Reshaping a nanobody against a DUF123 protein

The target was a DUF123 domain-containing protein from Thermoprotei, or possibly one domain of it: MLSLCEIVARLEDALMGVKGSYLLFICCSGDVSVRTKRRSFFVDKGLYVYVGSGWGTGGVLARLRRHACISGRPFWHIDFLLRSGCTPVGFSVLPSAREREVAAALSGMHSYVTGFGCSDDPGSPSHLFAVKNIFGVYSSLAERGLTPGLTIMLGECL

The starting binder was a nanobody of 125 residues: QVQLVESGGGSVQAGGSLRLSCVASGDTFSKYNFGWFRQAPGKEREGVAALLPGYGITYYADSVKGRFTVSLDNAKNTVYLQMNSLKPEDTALYYCAAEDEERGLRIFIPIGYYWGQGTQVTVSA

Computed backbone of the complex, before any changes:
């Protein structure tokens, strides 16, 4: 069974140079308390989608590798979540999309963990959304004209 | 556009085996990644197996891992699903799916694929 980390490594050529936003799908098999340097978050059991930015130097690849492999020193809210018992189970790439647009598409349609991961996007209530399944996510994106590109979803959540 | 035709479905007792075939035509076979999906009555279509030949990836849903094997034959433009140790919960309509590698790569996401019509698999207790 390939891990998400191993899959990202095999997809390096397809992900290289891609800029935009990404979605990270996260399964929390139980309730978790996530402590970061500045805040605490309570995250109920369930499936979540996190909206991230891949506009930096390493692009989407660097961020997906970091999350899928749980690598590097924890810095962003998501880094702490993935070390608290929740597991990355998939991702979607949205080339050229801005995370603010992606988060806006989801915030009217899905519950969210208030204040999570959105300090650089003060107009958004969150970048971490509770979802029933990925089809609802894609439906919300489609209503805003956002089409996911490369998409990997592994395993079951709940 | 690629066209997919599944075959090999049928009825079998629990513990039995079936091999599904999916013949692709109408486009270049090597352009595509493939998947097998299934849909039981009243449920959403779910991924069963994925084959991304250009990346050396085969992937299986946890519910079928160790029992099902996906493979291909380039000469026959055919994708196979070998299903062993079948259980009643494997009863479903099974679909072959293809996606042009250039459009993206999807494992277990039933969006953006070309689809066959499906072949029924029924497993009796």
């Amino acid at each position: 069974m390939l891990s998400l980390c191993e899959i990202v490594a095999r997809l390096e050529d397809a992900l290289m140079g891609v800029k935009g936003s990404y979605l990270l799908f996260i399964c929390c098999s139980g309730d978790v308390s996530v402590r970061t340097k500045r805040r605490s978050f309570f995250v109920d059991k369930g499936l979540y989608v996190y909206v991230g930015s891949g506009w930096g130097t390493g692009g989407v690849l660097a961020r997906l590798r970091r999350h899928a492999c749980i690598s590097g020193r924890p810095f962003w809210h998501i880094d702490f979540l993935l070390r608290s018992g929740c597991t990355p189970v998939g991702f979607s790439v949205l080339p050229s999309a801005r995370e603010r647009e992606v988060a806006a598409a989801l915030s009217g349609m899905h519950s969210y963990v208030t204040g999570f991961g959105c300090s650089d996007d003060p107009g958004s209530p969150s970048h971490l959304f509770a979802v029933k399944n990925i089809f609802g996510v894609y439906s919300s994106l489609a209503e805003r004209g956002l089409t996911p590109g490369l998409t990997i979803m592994l395993g079951e959540c709940l | 556009q690629v066209q997919l035709v599944e075959s090999g479905g049928g009825s079998v007792q629990a513990g039995g085996s079936l091999r599904l075939s999916c013949v692709a035509s109408g486009d270049t076979f090597s352009k595509y990644n493939f998947g097998w999906f299934r849909q039981a009555p009243g449920k959403e279509r779910e991924g069963v197996a994925a084959l991304l030949p250009g990346y050396g990836i085969t992937y299986y849903a946890d519910s079928v891992k160790g029992r099902f094997t996906v493979s291909l034959d380039n000469a026959k433009n055919t994708v196979y699903l070998q299903m062993n140790s079948l259980k009643p919960e494997d009863t479903a309509l099974y679909y072959c799916a293809a996606e042009d590698e250039e459009r993206g790569l999807r494992i277990f996401i039933p969006i953006g694929y070309y689809w066959g019509q499906g072949t029924q698999v029924t497993v009796s207790a």

The site on the target combined a helical surface around Ile7, Arg10, Leu11 and Ala14, a strand from Gly149 to Met153, and a helical patch of Ile134, Phe135 and Tyr138. The nanobody's CDR2 loop covered the first surface, while CDR3 ran along the strand and reached the patch. Nanobody positions are numbered straight along the chain, without an antibody scheme.

All structures and binding outcomes here were computed, and none was measured. Each mutant carried one substitution and was compared with the parent sequence, meaning the best design up to that point.

The first mutant was Arg106Ile in CDR3, where the arginine hydrogen-bonded to the backbone of the target's Pro148 and Gly149. The substitution was predicted to be damaging. No reliable binding pose emerged, perhaps because an isoleucine side chain cannot donate hydrogen bonds.

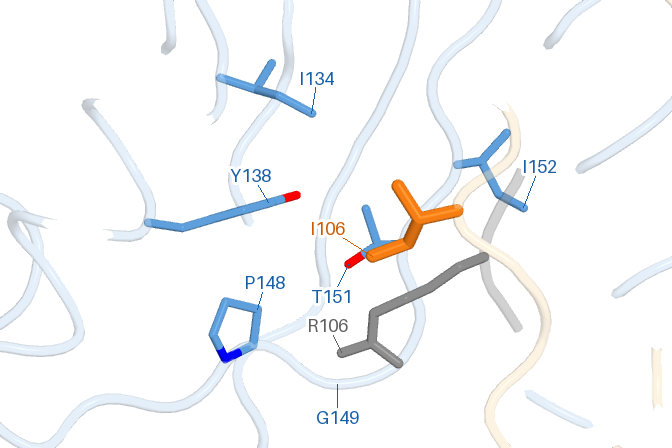
Arg106Ile laid onto the parent's pose near the target's Pro148 and Gly149, with the old side chain gray, the new one orange and target residues blue. Dashes in these pictures mark polar contacts in a single prediction; the discussion ignores those that don't recur across predictions.

Ile109Val shortened a CDR3 side chain that lay against the target's Ile134, Tyr138, Thr151 and Met153. It was predicted to be tolerated, with essentially no change, and the parent stayed. Valine kept only the Ile134 contact, suggesting that the others had contributed little overall.

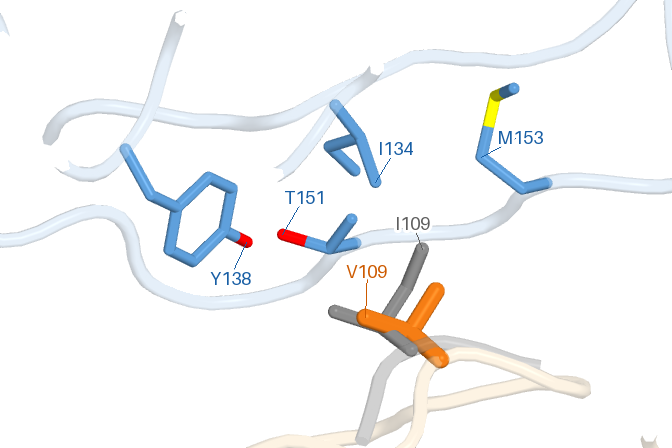
Ile109Val beside the target's Ile134, Tyr138, Thr151 and Met153.

Ile109Ala cut the same isoleucine back to a methyl group. The predicted effect was strongly positive, and this became the parent sequence. Alanine touched only the target's Thr151, and the binder's Arg106 lost its bond to Pro148. Over in CDR2, however, Tyr59 gained contacts with the target's Leu2 and Ile7 and a hydrogen bond to the Leu154 backbone. Removing the branched side chain may have let the whole nanobody settle differently.

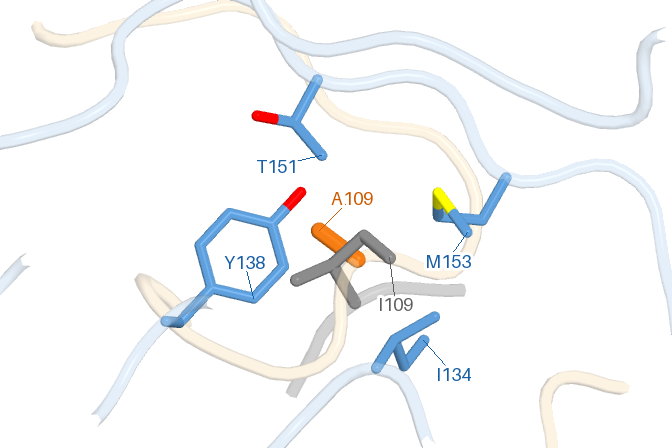
Ile109Ala with the target's Ile134, Tyr138, Thr151 and Met153.

In CDR2, Tyr55Trp enlarged a ring that rested on the target's Leu11 and Ala14. The mutant underperformed badly in silico. Its placement on the target was uncertain, leaving no dependable contacts to explain the loss.

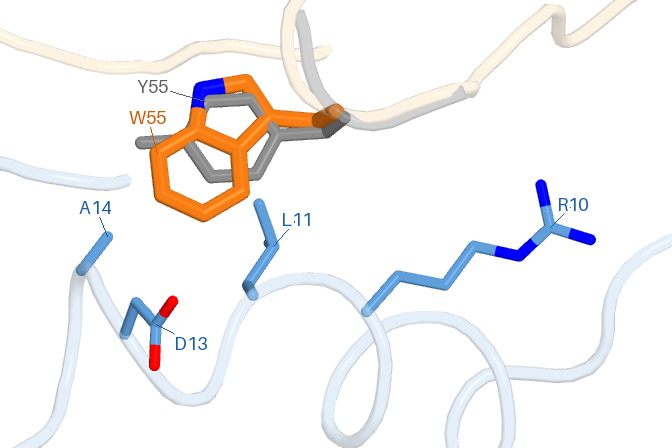
Tyr55Trp near the target's Arg10, Leu11, Asp13 and Ala14.

Thr58Arg replaced a CDR2 residue that only grazed the target's Leu2. It was computed to be very unfavorable. The arginine found no lasting partner, and the binder's Pro110 lost touch with the target's Tyr138. An indirect shift in the pose is possible, but the local contacts did not account for so large a drop.

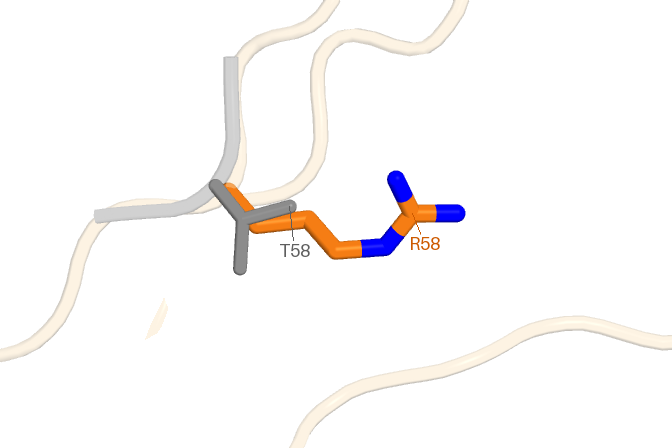
Thr58Arg, with no target residue close enough to be drawn.

Gly56Asp added a side chain where CDR2 hydrogen-bonded through its backbone to the target's Arg10. This was predicted to be advantageous and was carried forward. Aspartate preserved the backbone bond and formed a salt bridge with the same arginine. The gain probably came from placing a negative charge beside a positive one that the loop already held.

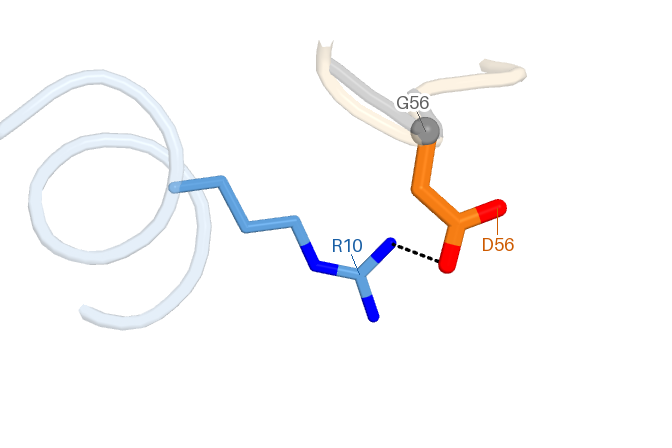
Gly56Asp and the target's Arg10.

Tyr55Val exchanged the binder's ring over Leu11 and Ala14 for a small branched group. The predicted effect was sharply negative, and the complex could not be modeled with confidence. Valine is hydrophobic, but it may have been too short to cover this part of the target's helix.

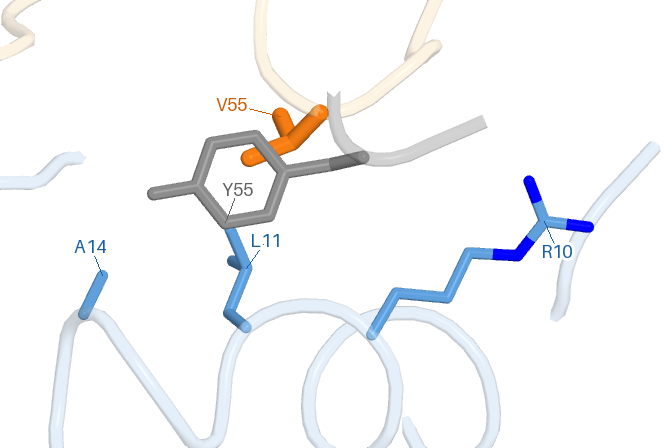
Tyr55Val facing the target's Arg10, Leu11 and Ala14.

Tyr55Lys put a long, charged side chain in place of that same tyrosine. It was predicted to be highly damaging, again without a trustworthy pose. Lysine offers no flat face to the target's Leu11 and Ala14, and its charge may have been unwelcome near Arg10.

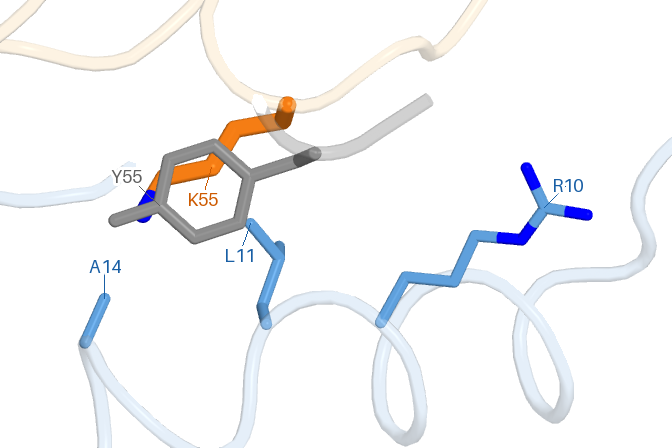
Tyr55Lys alongside the target's Arg10, Leu11 and Ala14.

Leu105Ile moved the branch point of a CDR3 side chain. In the current parent, the leucine touched the target's Leu150 and shared a backbone hydrogen bond with Thr151. The mutant outperformed the parent in silico and replaced it. Isoleucine kept both interactions and restored a contact with the target's Leu11 that the starting design had made. Side chains that branch next to the backbone favor extended conformations, which may also have helped the loop pair with the target's strand.

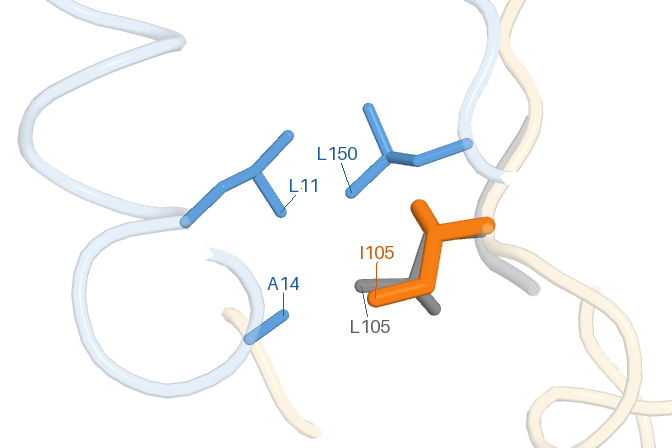
Leu105Ile among the target's Leu11, Ala14 and Leu150.

Next door in CDR3, Gly104Phe added a ring to a residue that just brushed the target's Gly149 and Leu150. This was computed to be strongly unfavorable, even though phenylalanine made contact with Gly149. The loop may have needed glycine's flexibility or small size as it approached the strand.

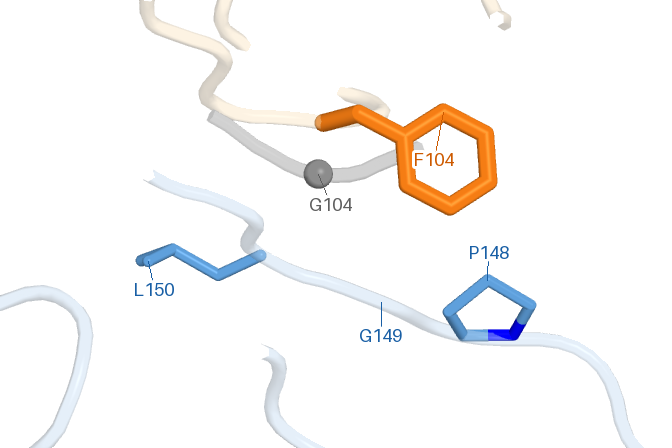
Gly104Phe by the target's Pro148, Gly149 and Leu150.

Arg106Ile was then tried in the updated parent, where the binder's arginine bonded only to the backbone of the target's Gly149. It underperformed by a wide margin in silico and gave no credible pose. Both tests were consistent with a need for a hydrogen bond donor at the start of the strand.

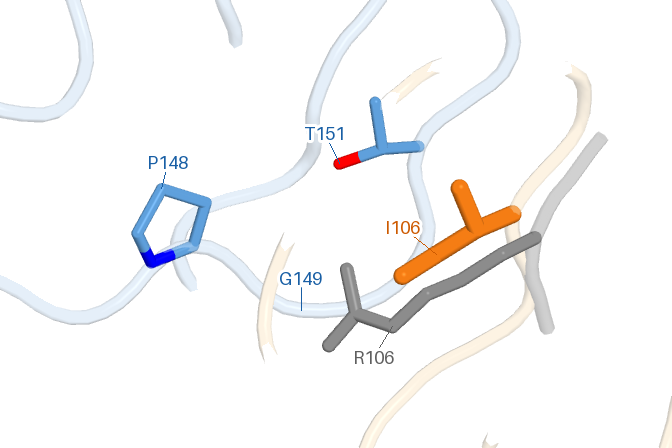
Arg106Ile near the target's Pro148, Gly149 and Thr151.

Ile107Phe altered the CDR3 residue whose backbone paired with the target's Thr151 and Met153 and whose side chain met Ile7 and Ile152. The predicted effect was severely negative. The model settled on no clear arrangement, but a rigid ring could plausibly have crowded this space and pushed the paired backbones apart.

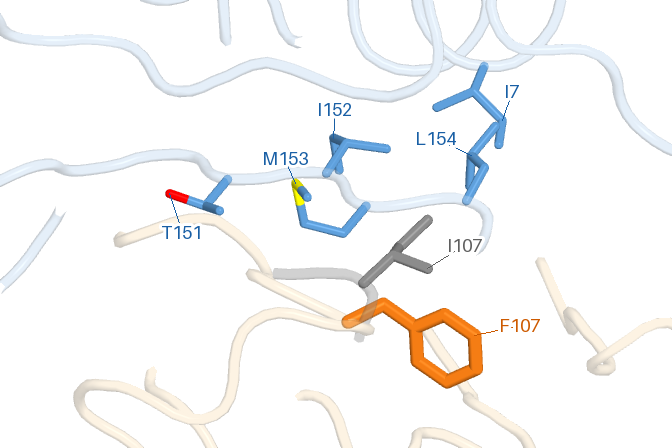
Ile107Phe laid onto the parent's pose near the target's Ile7, Thr151, Ile152 and Met153.

Tyr59Ser removed a CDR2 ring that nestled among the target's Met1, Leu2, Ile7 and Leu154. The substitution was predicted to be very damaging. Serine made only glancing contact with Met1 and Leu154, so it probably left most of this hydrophobic cluster uncovered.

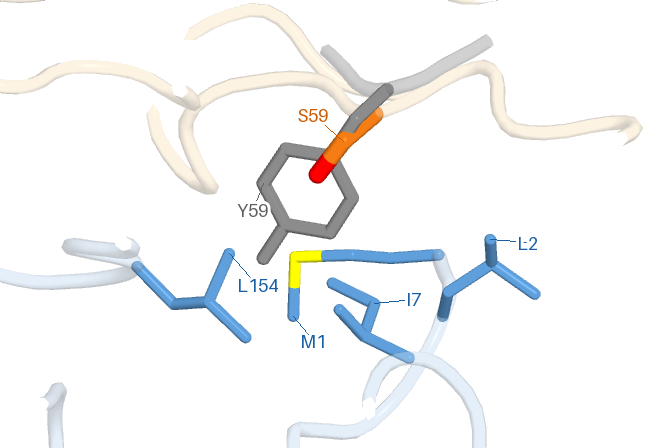
Tyr59Ser with the target's Met1, Leu2, Ile7 and Leu154.

Tyr55Trp came up again, now in a binder carrying Asp56 and Ile105, with the tyrosine still against the target's Leu11 and Ala14. It was computed to be favorable and became the parent sequence. Tryptophan retained those contacts and extended to the target's Asp13, covering more of the helix. The substitutions adopted since its earlier test may have steadied the interface enough to seat the larger ring, though neither can be credited individually. A substitution's predicted effect could evidently reverse with its background.

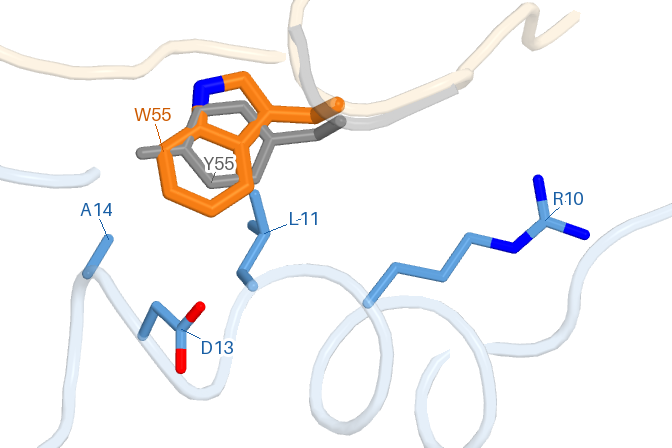
Tyr55Trp against the target's Arg10, Leu11, Asp13 and Ala14.

Ile105Met straightened the CDR3 side chain that touched the target's Leu11 and Leu150, at a position whose backbone bonded to Thr151. The mutant fell far short of the parent in silico, and its pose was unresolved. Leucine and isoleucine are both branched, so the more flexible methionine may have lacked the shape this spot preferred.

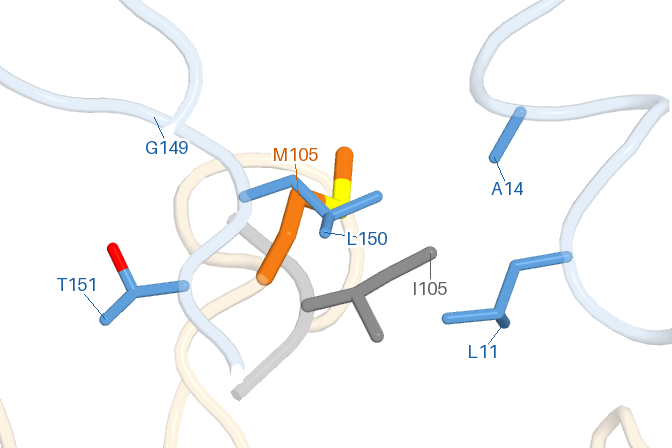
Ile105Met laid onto the parent's pose near the target's Leu11, Leu150 and Thr151.

Ile57Glu introduced an acid where CDR2 leaned on the target's Leu2, Arg10 and Leu11. It was computed to be highly unfavorable, with no dependable pose. Although Arg10 was close, glutamate would also have faced the leucines, and burying a charge there probably cost more than a salt bridge could repay.

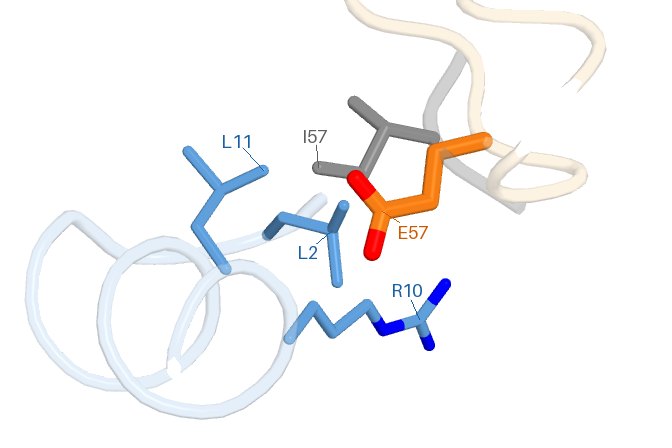
Ile57Glu laid onto the parent's pose beside the target's Leu2, Arg10 and Leu11.

Tyr59Trp widened the binder's ring among the target's Met1, Leu2, Ile7 and Leu154. The predicted effect was strongly negative, and the binder could not be placed reliably. Together with the serine result, this suggested a space that needed filling but had little room beyond a tyrosine.

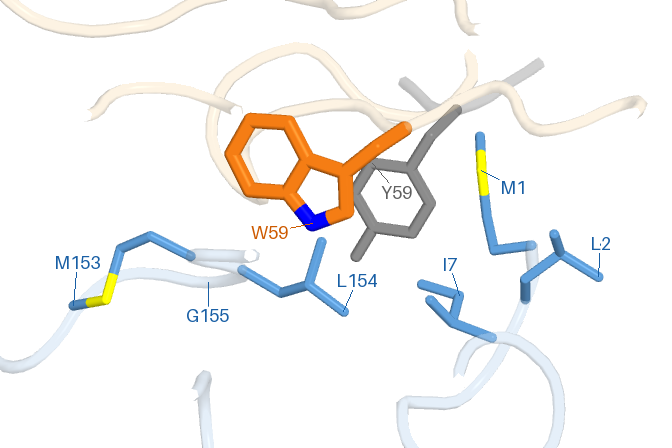
Tyr59Trp near the target's Met1, Leu2, Ile7, Met153 and Leu154.

The best design combined Tyr55Trp, Gly56Asp, Leu105Ile and Ile109Ala. It far outperformed the starting nanobody in silico, and its interface was predicted with confidence.

Its sequence was: QVQLVESGGGSVQAGGSLRLSCVASGDTFSKYNFGWFRQAPGKEREGVAALLPGWDITYYADSVKGRFTVSLDNAKNTVYLQMNSLKPEDTALYYCAAEDEERGIRIFAPIGYYWGQGTQVTVSA

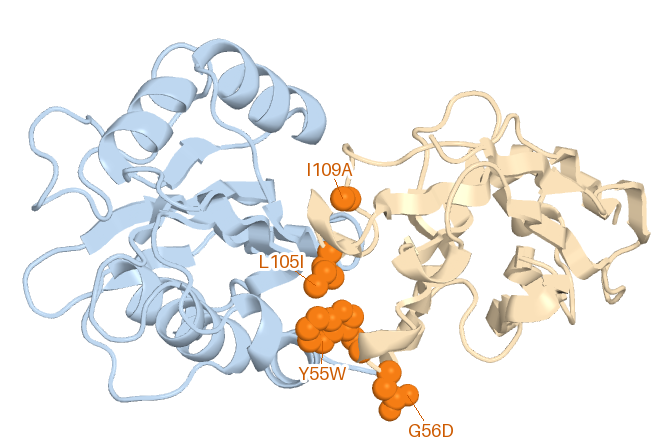
The whole final complex, with the target pale blue, the binder pale orange and the side chains that differ from the start as orange spheres.

Against this target, the predictions favored a CDR3 that paired backbone to backbone with the strand at Thr151 and Met153. That meant branched aliphatic side chains at binder positions 105 and 107, with isoleucine the best tried at both, along with an arginine at 106 to bond to the target's backbone and a glycine at 104. Position 109 did best with a small alanine, despite its fewer contacts. The binder's Pro110 and Ile111 covered the target's Phe135 and Tyr138, but were never varied.

In CDR2, the predictions favored an aromatic ring at 55 over the target's Leu11 and Ala14, with tryptophan preferred only once Asp56 and Ile105 were present. They also favored an aspartate at 56 to pair with the target's Arg10, a hydrophobic isoleucine at 57, and a tyrosine at 59 to fit the cluster around Leu2 and Leu154. They argued against valine or lysine at 55, glutamate at 57, arginine at 58, and a much smaller or larger residue at 59. In CDR3, the things to avoid were rings at 104 and 107, methionine at 105 and isoleucine at 106. Overall, the modeled site rewarded closely fitted hydrophobic side chains, and the added charge that helped was the one with a partner waiting for it.